# Tuning a minibinder against ATP synthase subunit delta

The target is ATP synthase subunit delta from Bacillota.

Target sequence: MTQIARLYGGSMYDLAAEEKITDTVMEQMQTIRQLFGENPDYVRLLSEPSIPKVERTKLLETAFGQEAERYLVNFLKLLCERGILGEYAGCCEEFTRRYNVDHNIATAVVTSAVALTEEQMKALKDKLEKLSGKTVTLTQKTDPTVLAGLRVELEGKQLDGTVKSRLDGLSRKLNELIV

Starting binder: MKKFEDMDGITKEDYEEIKYDLKEYIKYAYDIDYKDNEEIKKIFEKFDEGYNPFILMLKLLNILEKQ

Predicted complex (target, then binder):
Amino acid sequence: MTQIARLYGGSMYDLAAEEKITDTVMEQMQTIRQLFGENPDYVRLLSEPSIPKVERTKLLETAFGQEAERYLVNFLKLLCERGILGEYAGCCEEFTRRYNVDHNIATAVVTSAVALTEEQMKALKDKLEKLSGKTVTLTQKTDPTVLAGLRVELEGKQLDGTVKSRLDGLSRKLNELIV
Amino acid sequence: MKKFEDMDGITKEDYEEIKYDLKEYIKYAYDIDYKDNEEIKKIFEKFDEGYNPFILMLKLLNILEKQ
């Protein structure tokens, strides 16, 4: 993550928190990020130096001005005017990181040979929430090379039975979920 | 709101340049002396206290849109 993304994304989060609009901005930032990914020609147009800044910011106003938070629209205009719209994805990542910290949210990924049922996913999520003391956003991956049990990552840290006393308890609980 | 001293990568020289450039921009683009508008004046009072310049820029843009 670049220093620009940390500064601008972190500042956007602090502003959103002060204005009590973090939930709305979180949702809208992700929607806009997806729209930018789906419309690369639009992003190229916004980044084109031969087009006057006024016209590029007008395109942003036309696209988002009726439905998005004003501070977020102006954030996009600021990035566009500074020629750093390419940092937007990183700004979203920093905003999300700050959001998760403040909302006590941990991210987890479970990898298994066979997709878990909804009941198994719920049970694993509940156990990870009790273990971490946080709300857990759990996603799953399937990897047929996983020979037995589950591989779980919590906030990027792998939780398997290879590390001492702490993993003994957790490893047993996770293996019970496979049965 | 954080002050710029508590933020990585912002020097005092950068901060003063941002403040000066914004005063000039408002004068040329909007024909406003910052002292003559109470909302804008309050923004620059927070600049004088060293508050986060990116937040202040976003607040300022929001005010200018109403002009």
């Amino acid at each position: 993550m670049t220093q620009i993304a940390r500064l601008y994304g972190g500042s956007m989060y602090d502003l959103a928190a002060e204005e009590k609009i973090t939930d709305t901005v979180m949702e809208q930032m992700q929607t806009i990020r997806q729209l930018f990914g789906e419309n690369p020609d639009y992003v190229r147009l916004l980044s084109e130096p031969s087009i006057p800044k006024v016209e590029r910011t007008k395109l942003l106003e036309t696209a988002f001005g009726q439905e998005a938070e004003r501070y977020l629209v102006n954030f996009l205009k600021l990035l566009c005017e500074r020629g750093i719209l390419g940092e937007y994805a990183g700004c979203c990542e920093e905003f999300t990181r700050r959001y998760n910290v403040d909302h006590n949210i941990a991210t987890a990924v479970v990898t298994s040979a066979v997709a878990l049922t909804e009941e198994q996913m719920k049970a694993l999520k509940d156990k990870l929430e009790k273990l971490s003391g946080k709300t857990v956003t759990l996603t799953q991956k399937t990897d047929p090379t996983v020979l037995a049990g589950l591989r779980v990552e919590l906030e990027g840290k792998q939780l398997d039975g290879t590390v001492k006393s702490r993993l003994d308890g957790l490893s047993r609980k996770l293996n019970e979920l496979i049965v | 709101m954080k002050k710029f001293e508590d933020m990585d990568g912002i020097t005092k020289e950068d901060y003063e340049e941002i403040k000066y450039d914004l005063k000039e921009y408002i004068k040329y683009a909007y024909d406003i002396d910052y002292k003559d508008n109470e909302e804008i004046k309050k923004i620059f009072e927070k600049f004088d206290e060293g508050y986060n310049p990116f937040i202040l820029m976003l607040k300022l843009l929001n005010i200018l849109e109403k002009q």

Every structure and outcome here comes from prediction, and nothing was measured in the lab.

## Design 1: E65S

The binder's E65, on its third helix, forms salt bridges with the target's R70 and K77 and a hydrogen bond with N74. For E65S, predicted binding is much lower.

The model can no longer place the binder reliably. Serine is short and uncharged, so it probably cannot stand in for a carboxylate facing basic side chains. The starting binder remains the parent sequence.

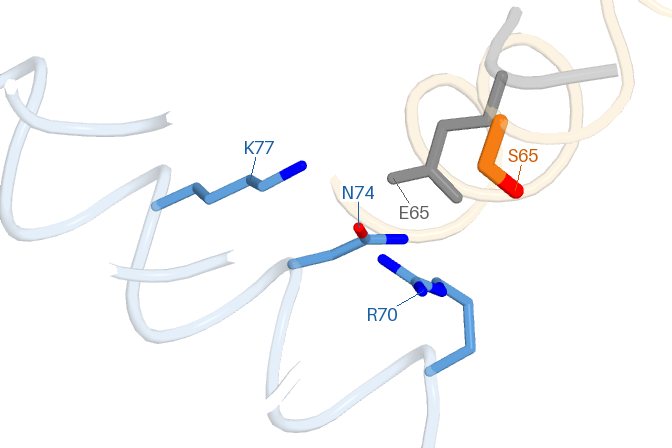
E65S with target R70, N74 and K77; in close-ups, the old side chain is gray, the new one orange and target residues blue. Here and below, any dashes link polar atoms that lie close in one sampled model; a bond that most other predictions lack is treated as absent in the text.

## Design 2: M1I and I55V

The binder's M1 only grazes target E18, while I55, on helix 3, rests against target S11, D14 and L15. Built from the parent sequence, this variant is predicted to be the weaker binder by far.

I1 now leans on E18, and V55 keeps S11 and L15 but loses D14. Valine, a carbon shorter, may underfill the site, though either replacement could be responsible. Neither is kept.

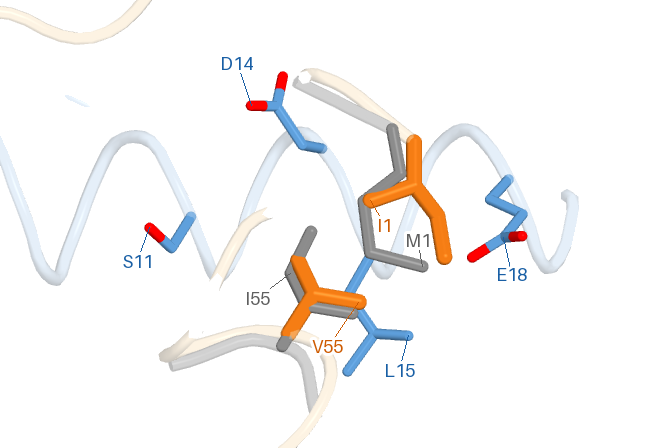
I55V and M1I with target S11, D14, L15 and E18.

## Design 3: L61Q and N62Y

On binder helix 3, L61 lies against target N74 and N62 against target Y71. Compared with the parent sequence, the computed outcome is positive for binding.

Q61 stays on N74, and Y62 covers R70 as well as Y71. An aromatic ring offers a broad face to both, and glutamine is a plausible partner for polar asparagine, but their contributions cannot be separated. Both enter the parent sequence.

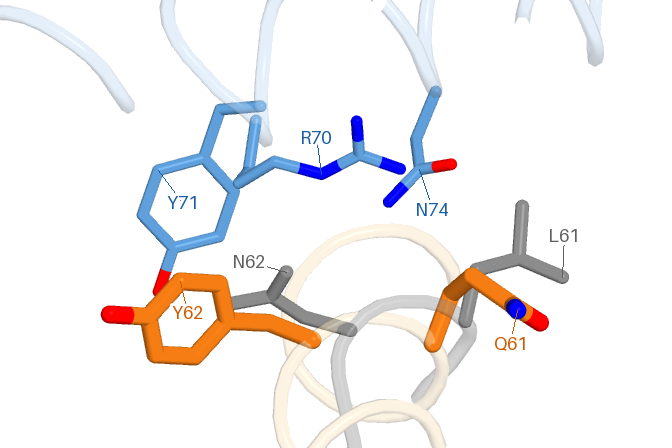
N62Y and L61Q with target R70, Y71 and N74.

## Design 4: M1L, F54L, M57E and L58F

Binder M1 brushes target E18. On helix 3, F54 contacts target L7 and Y8, M57 just reaches R82, and L58 nestles against L15, N74 and F75. This form of the binder is predicted to grip the target less tightly.

L1 has no lasting contact, L54 adds S11, and F58 trades N74 for L78. Salt bridges appear from E57 to target R82 and from binder K59 to target E19. Reshaping the hydrophobic contacts may cost more than those bridges return, but no single replacement can be blamed. The parent sequence stands.

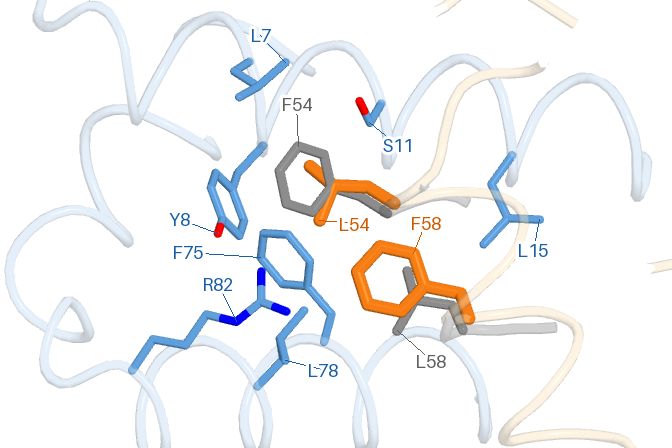
L58F and F54L with target L7, Y8, S11, L15, F75, L78 and R82.

## Design 5: L58H

This replaces only the binder leucine that meets target L15, N74 and F75. With L58H, modelled binding drops sharply.

No dependable bound arrangement emerges. The site is largely greasy, and burying histidine's polar ring there is probably costly. L58 stays.

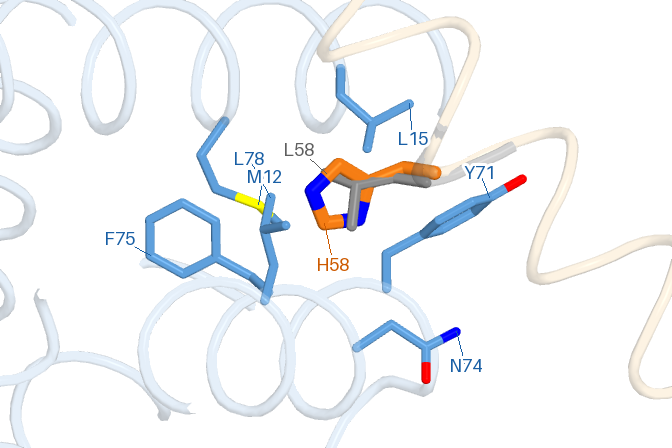
L58H with target M12, L15, Y71, N74, F75 and L78.

## Design 6: M1N

The binder's N-terminal methionine sits in a loop, in faint contact with target E18. The M1N variant is expected to bind more weakly than the parent sequence.

N1 skims D14 and E18. Such marginal contacts do not explain the decline, and M1 is retained.

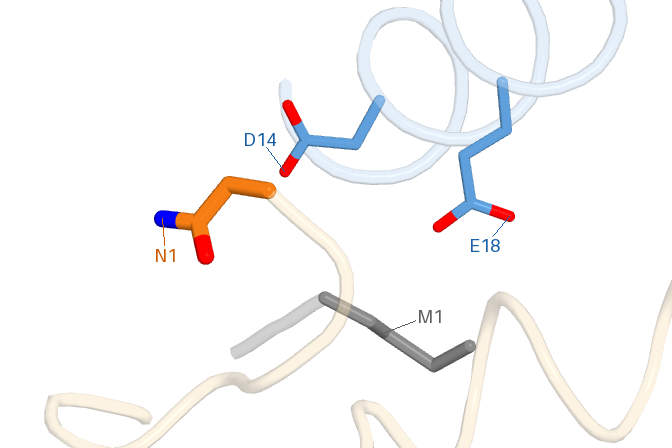
M1N with target D14 and E18.

## Design 7: I10L and L58D

Binder I10, in a loop, touches target L7, and L58 sits against target L15, N74 and F75. Against the parent sequence, the computed result is strongly negative for binding.

The binder's position becomes uncertain. A charge in the hydrophobic site is the likelier culprit, in line with L58H, although I10L is not tested alone. Both are dropped.

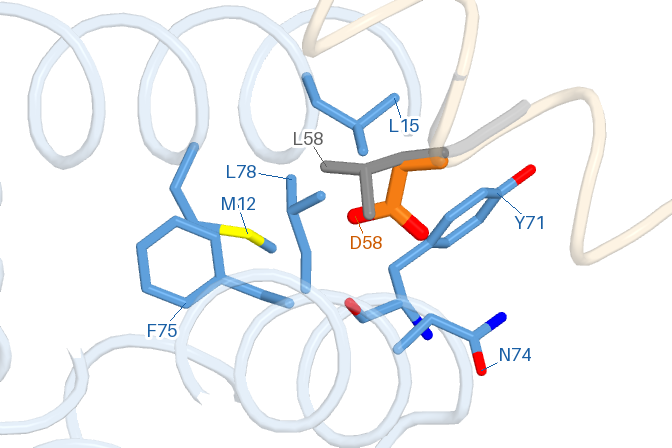
L58D with target M12, L15, Y71, N74, F75 and L78.

## Design 8: M7K

The binder's M7, another loop residue, lies on target L7. The M7K form is modelled as holding the target less tightly.

K7 finds no steady partner. Instead, binder F4 meets target L7, and binder K2 forms a salt bridge with target D14. Lysine is presumably a poorer cover for leucine, and the shifted contacts do not seem to compensate. M7 stays.

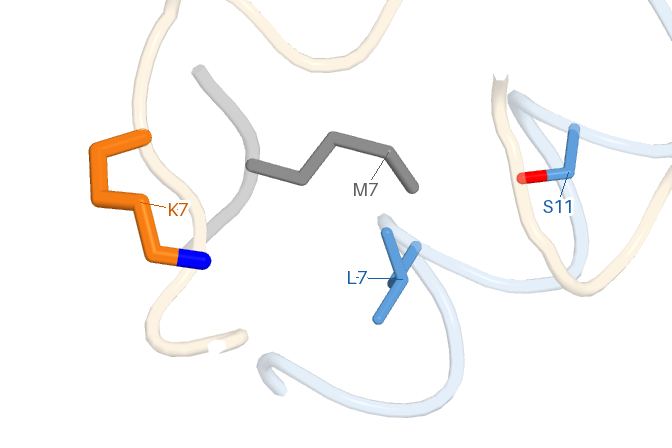
M7K with target L7 and S11.

## Design 9: M1I, F54K, L58R and E65Y

In the parent sequence, M1 grazes target E18, F54 touches L7 and Y8, and L58 touches L15, N74 and F75. Binder E65 pairs with target R70 and hydrogen-bonds to N74. For this combination, predicted binding is far lower.

The model settles on no trustworthy complex. Charges replace hydrophobic side chains and R70 loses its acidic partner, any of which might be enough. Nothing is carried forward.

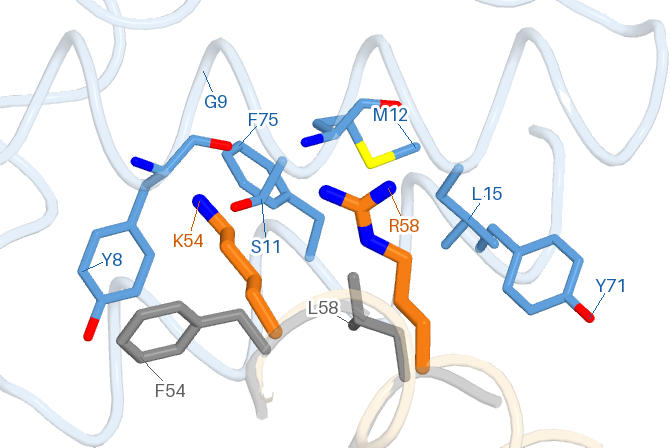
L58R and F54K, laid onto the earlier design's pose, with target Y8, G9, S11, M12, L15, Y71 and F75.

## Design 10: K59L

Binder K59, on helix 3, lays its chain along target L15 and forms a salt bridge with E18. Made from the parent sequence, K59L is predicted to be a much weaker binder.

Its placement on the target is unreliable. Leucine could suit L15 but offers nothing to E18, which suggests that the positive charge matters. The replacement is discarded.

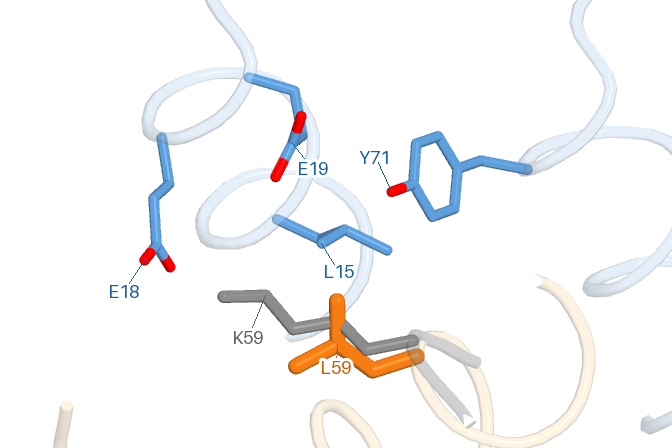
K59L with target L15, E18, E19 and Y71.

## Design 11: E24K

E24, on the binder's first helix, has no regular contact with the target. Relative to the parent sequence, E24K is computed to be very unfavorable for binding.

K24 makes no steady contact either, so the interface offers no explanation. Reversing the charge might disturb the binder's own fold, but that is a guess. E24 stays.

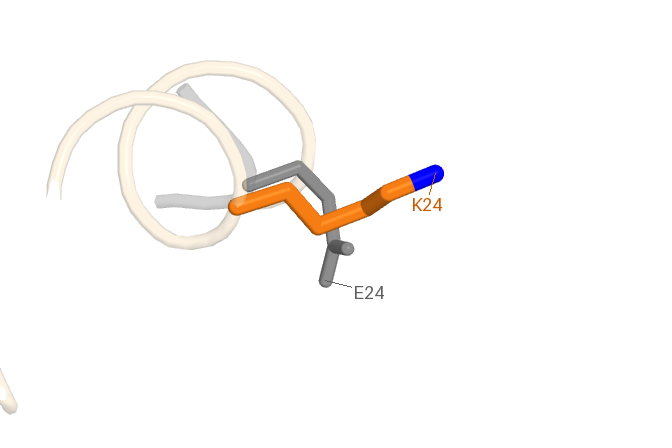
E24K, with no target residue close enough to draw.

## Design 12: I10T, N52G, F54Y and E65Q

Binder I10 contacts target L7, and the loop residue N52 hydrogen-bonds to target S11. Binder F54 touches target L7 and Y8, while E65 engages R70 and N74. This form is predicted to grip far less tightly.

No convincing docked structure results. The replacements make hydrophobic contacts more polar, remove N52's side chain and neutralize position 65, so the cause could be shared. The parent sequence is unchanged.

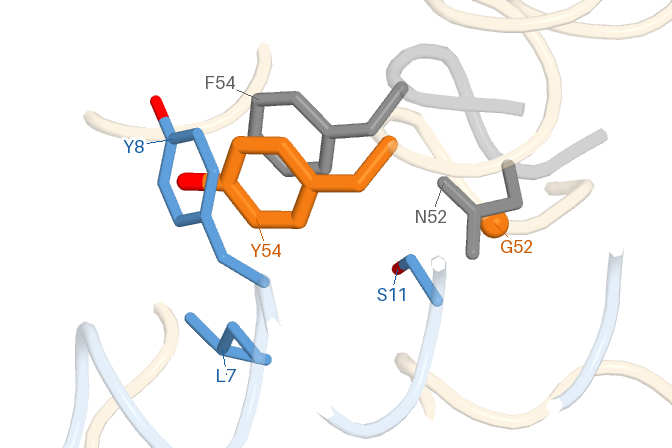
F54Y and N52G with target L7, Y8 and S11.

## Design 13: G9Q and Y62E

The binder's loop residue G9 lightly touches target Q3, and Y62 spans target R70 and Y71. For this pair, expected binding is much lower.

The model is unsure where the binder sits. Glutamate might pair with R70 but lacks tyrosine's flat surface, and losing glycine could strain the loop. Neither is tested separately, and neither is kept.

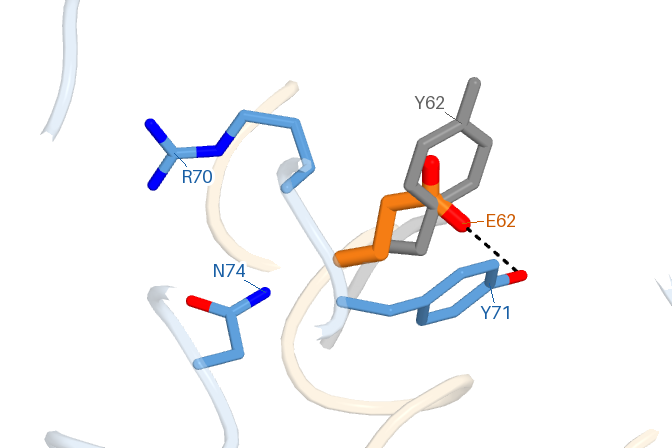
Y62E with target R70, Y71 and N74.

## Design 14: D8E

Binder D8, in the same loop, has a backbone hydrogen bond with target Q3. The D8E variant is predicted to bind more strongly than the parent sequence.

E8 forms a salt bridge with target R6 in place of that bond, and binder F54 shifts from target L7 toward S11. The extra methylene probably brings the carboxylate within reach of the arginine. D8E joins the parent sequence.

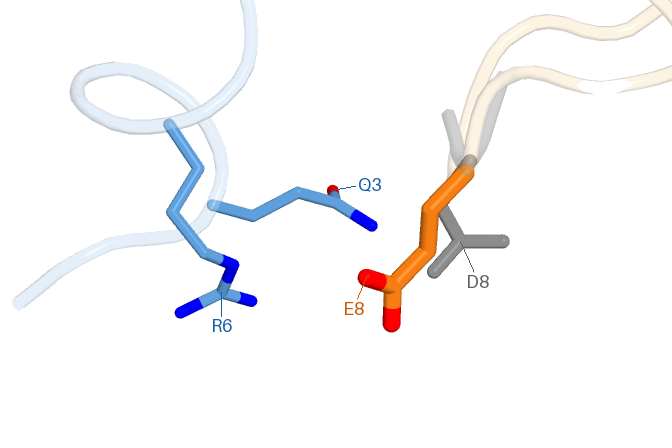
D8E with target Q3 and R6.

## Design 15: L22A, M57I, K59R and E65D

Binder L22, on helix 1, has no steady target contact, and M57 now rests on target R82. Binder K59 meets target L15 and E18, and E65 bonds with R70 and N74. Set against the parent sequence, the computed outcome favors binding.

R59 keeps L15 and bridges to both E18 and E19, while D65 preserves the R70 and N74 bonds and also packs against R70. A22 stays out of contact, I57 only brushes target L78, and binder F54 loses S11. Retaining both charges while adjusting their geometry may be what helps, though no replacement is isolated. All four are kept.

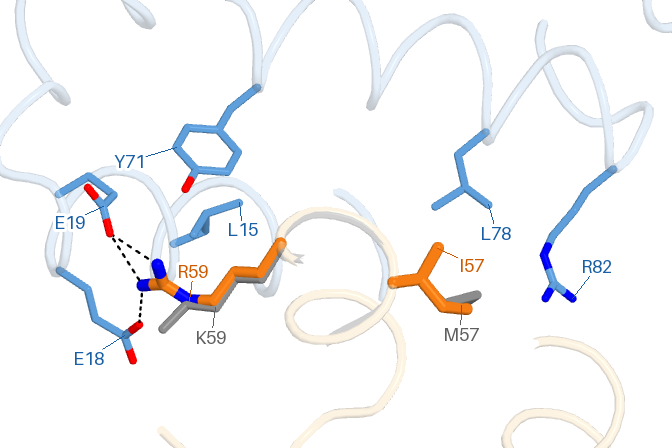
K59R and M57I with target L15, E18, E19, Y71, L78 and R82.

## What the target wants

Design 15 is the best overall, with a confidently modelled interface and predicted binding far above that of the starting binder. It carries D8E, L22A, M57I, K59R, L61Q, N62Y and E65D.

Final binder: MKKFEDMEGITKEDYEEIKYDAKEYIKYAYDIDYKDNEEIKKIFEKFDEGYNPFILILRLQYILDKQ

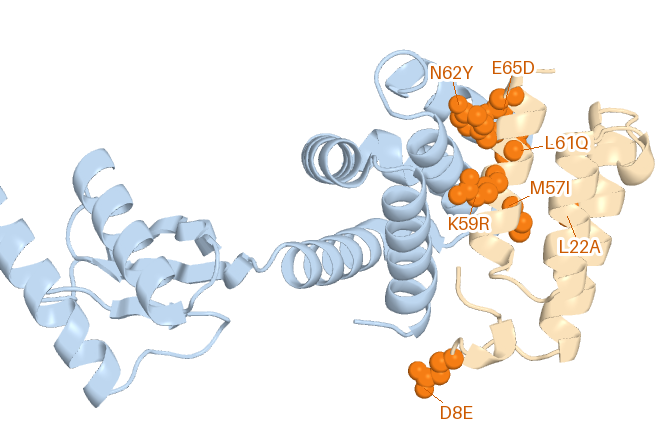
The final complex, with the target pale blue, the binder pale orange and side chains that differ from the start as orange spheres.

The predictions favor a hydrophobic center on binder helix 3: leucine at 58 against target L15, F75 and L78, isoleucine at 55 against L15, and phenylalanine at 54 against Y8. From the loops, binder M7 and I10 cover target L7, and N52 hydrogen-bonds to S11.

Around that center, they favor complementary charges: a basic residue at binder position 59 for target E18 and E19, and an acidic one at 65 for R70 and N74. Binder Y62 over target R70 and Y71 is favored together with Q61 beside N74. Glutamate is preferred to aspartate at binder position 8, although its bridge to R6 is not among the final model's main contacts.

The models argue against polar or charged side chains at binder position 58, lysine at 7, and removing the charge at 59 or 65. Positions with little or no contact also call for care, since M1N and E24K both lower predicted binding.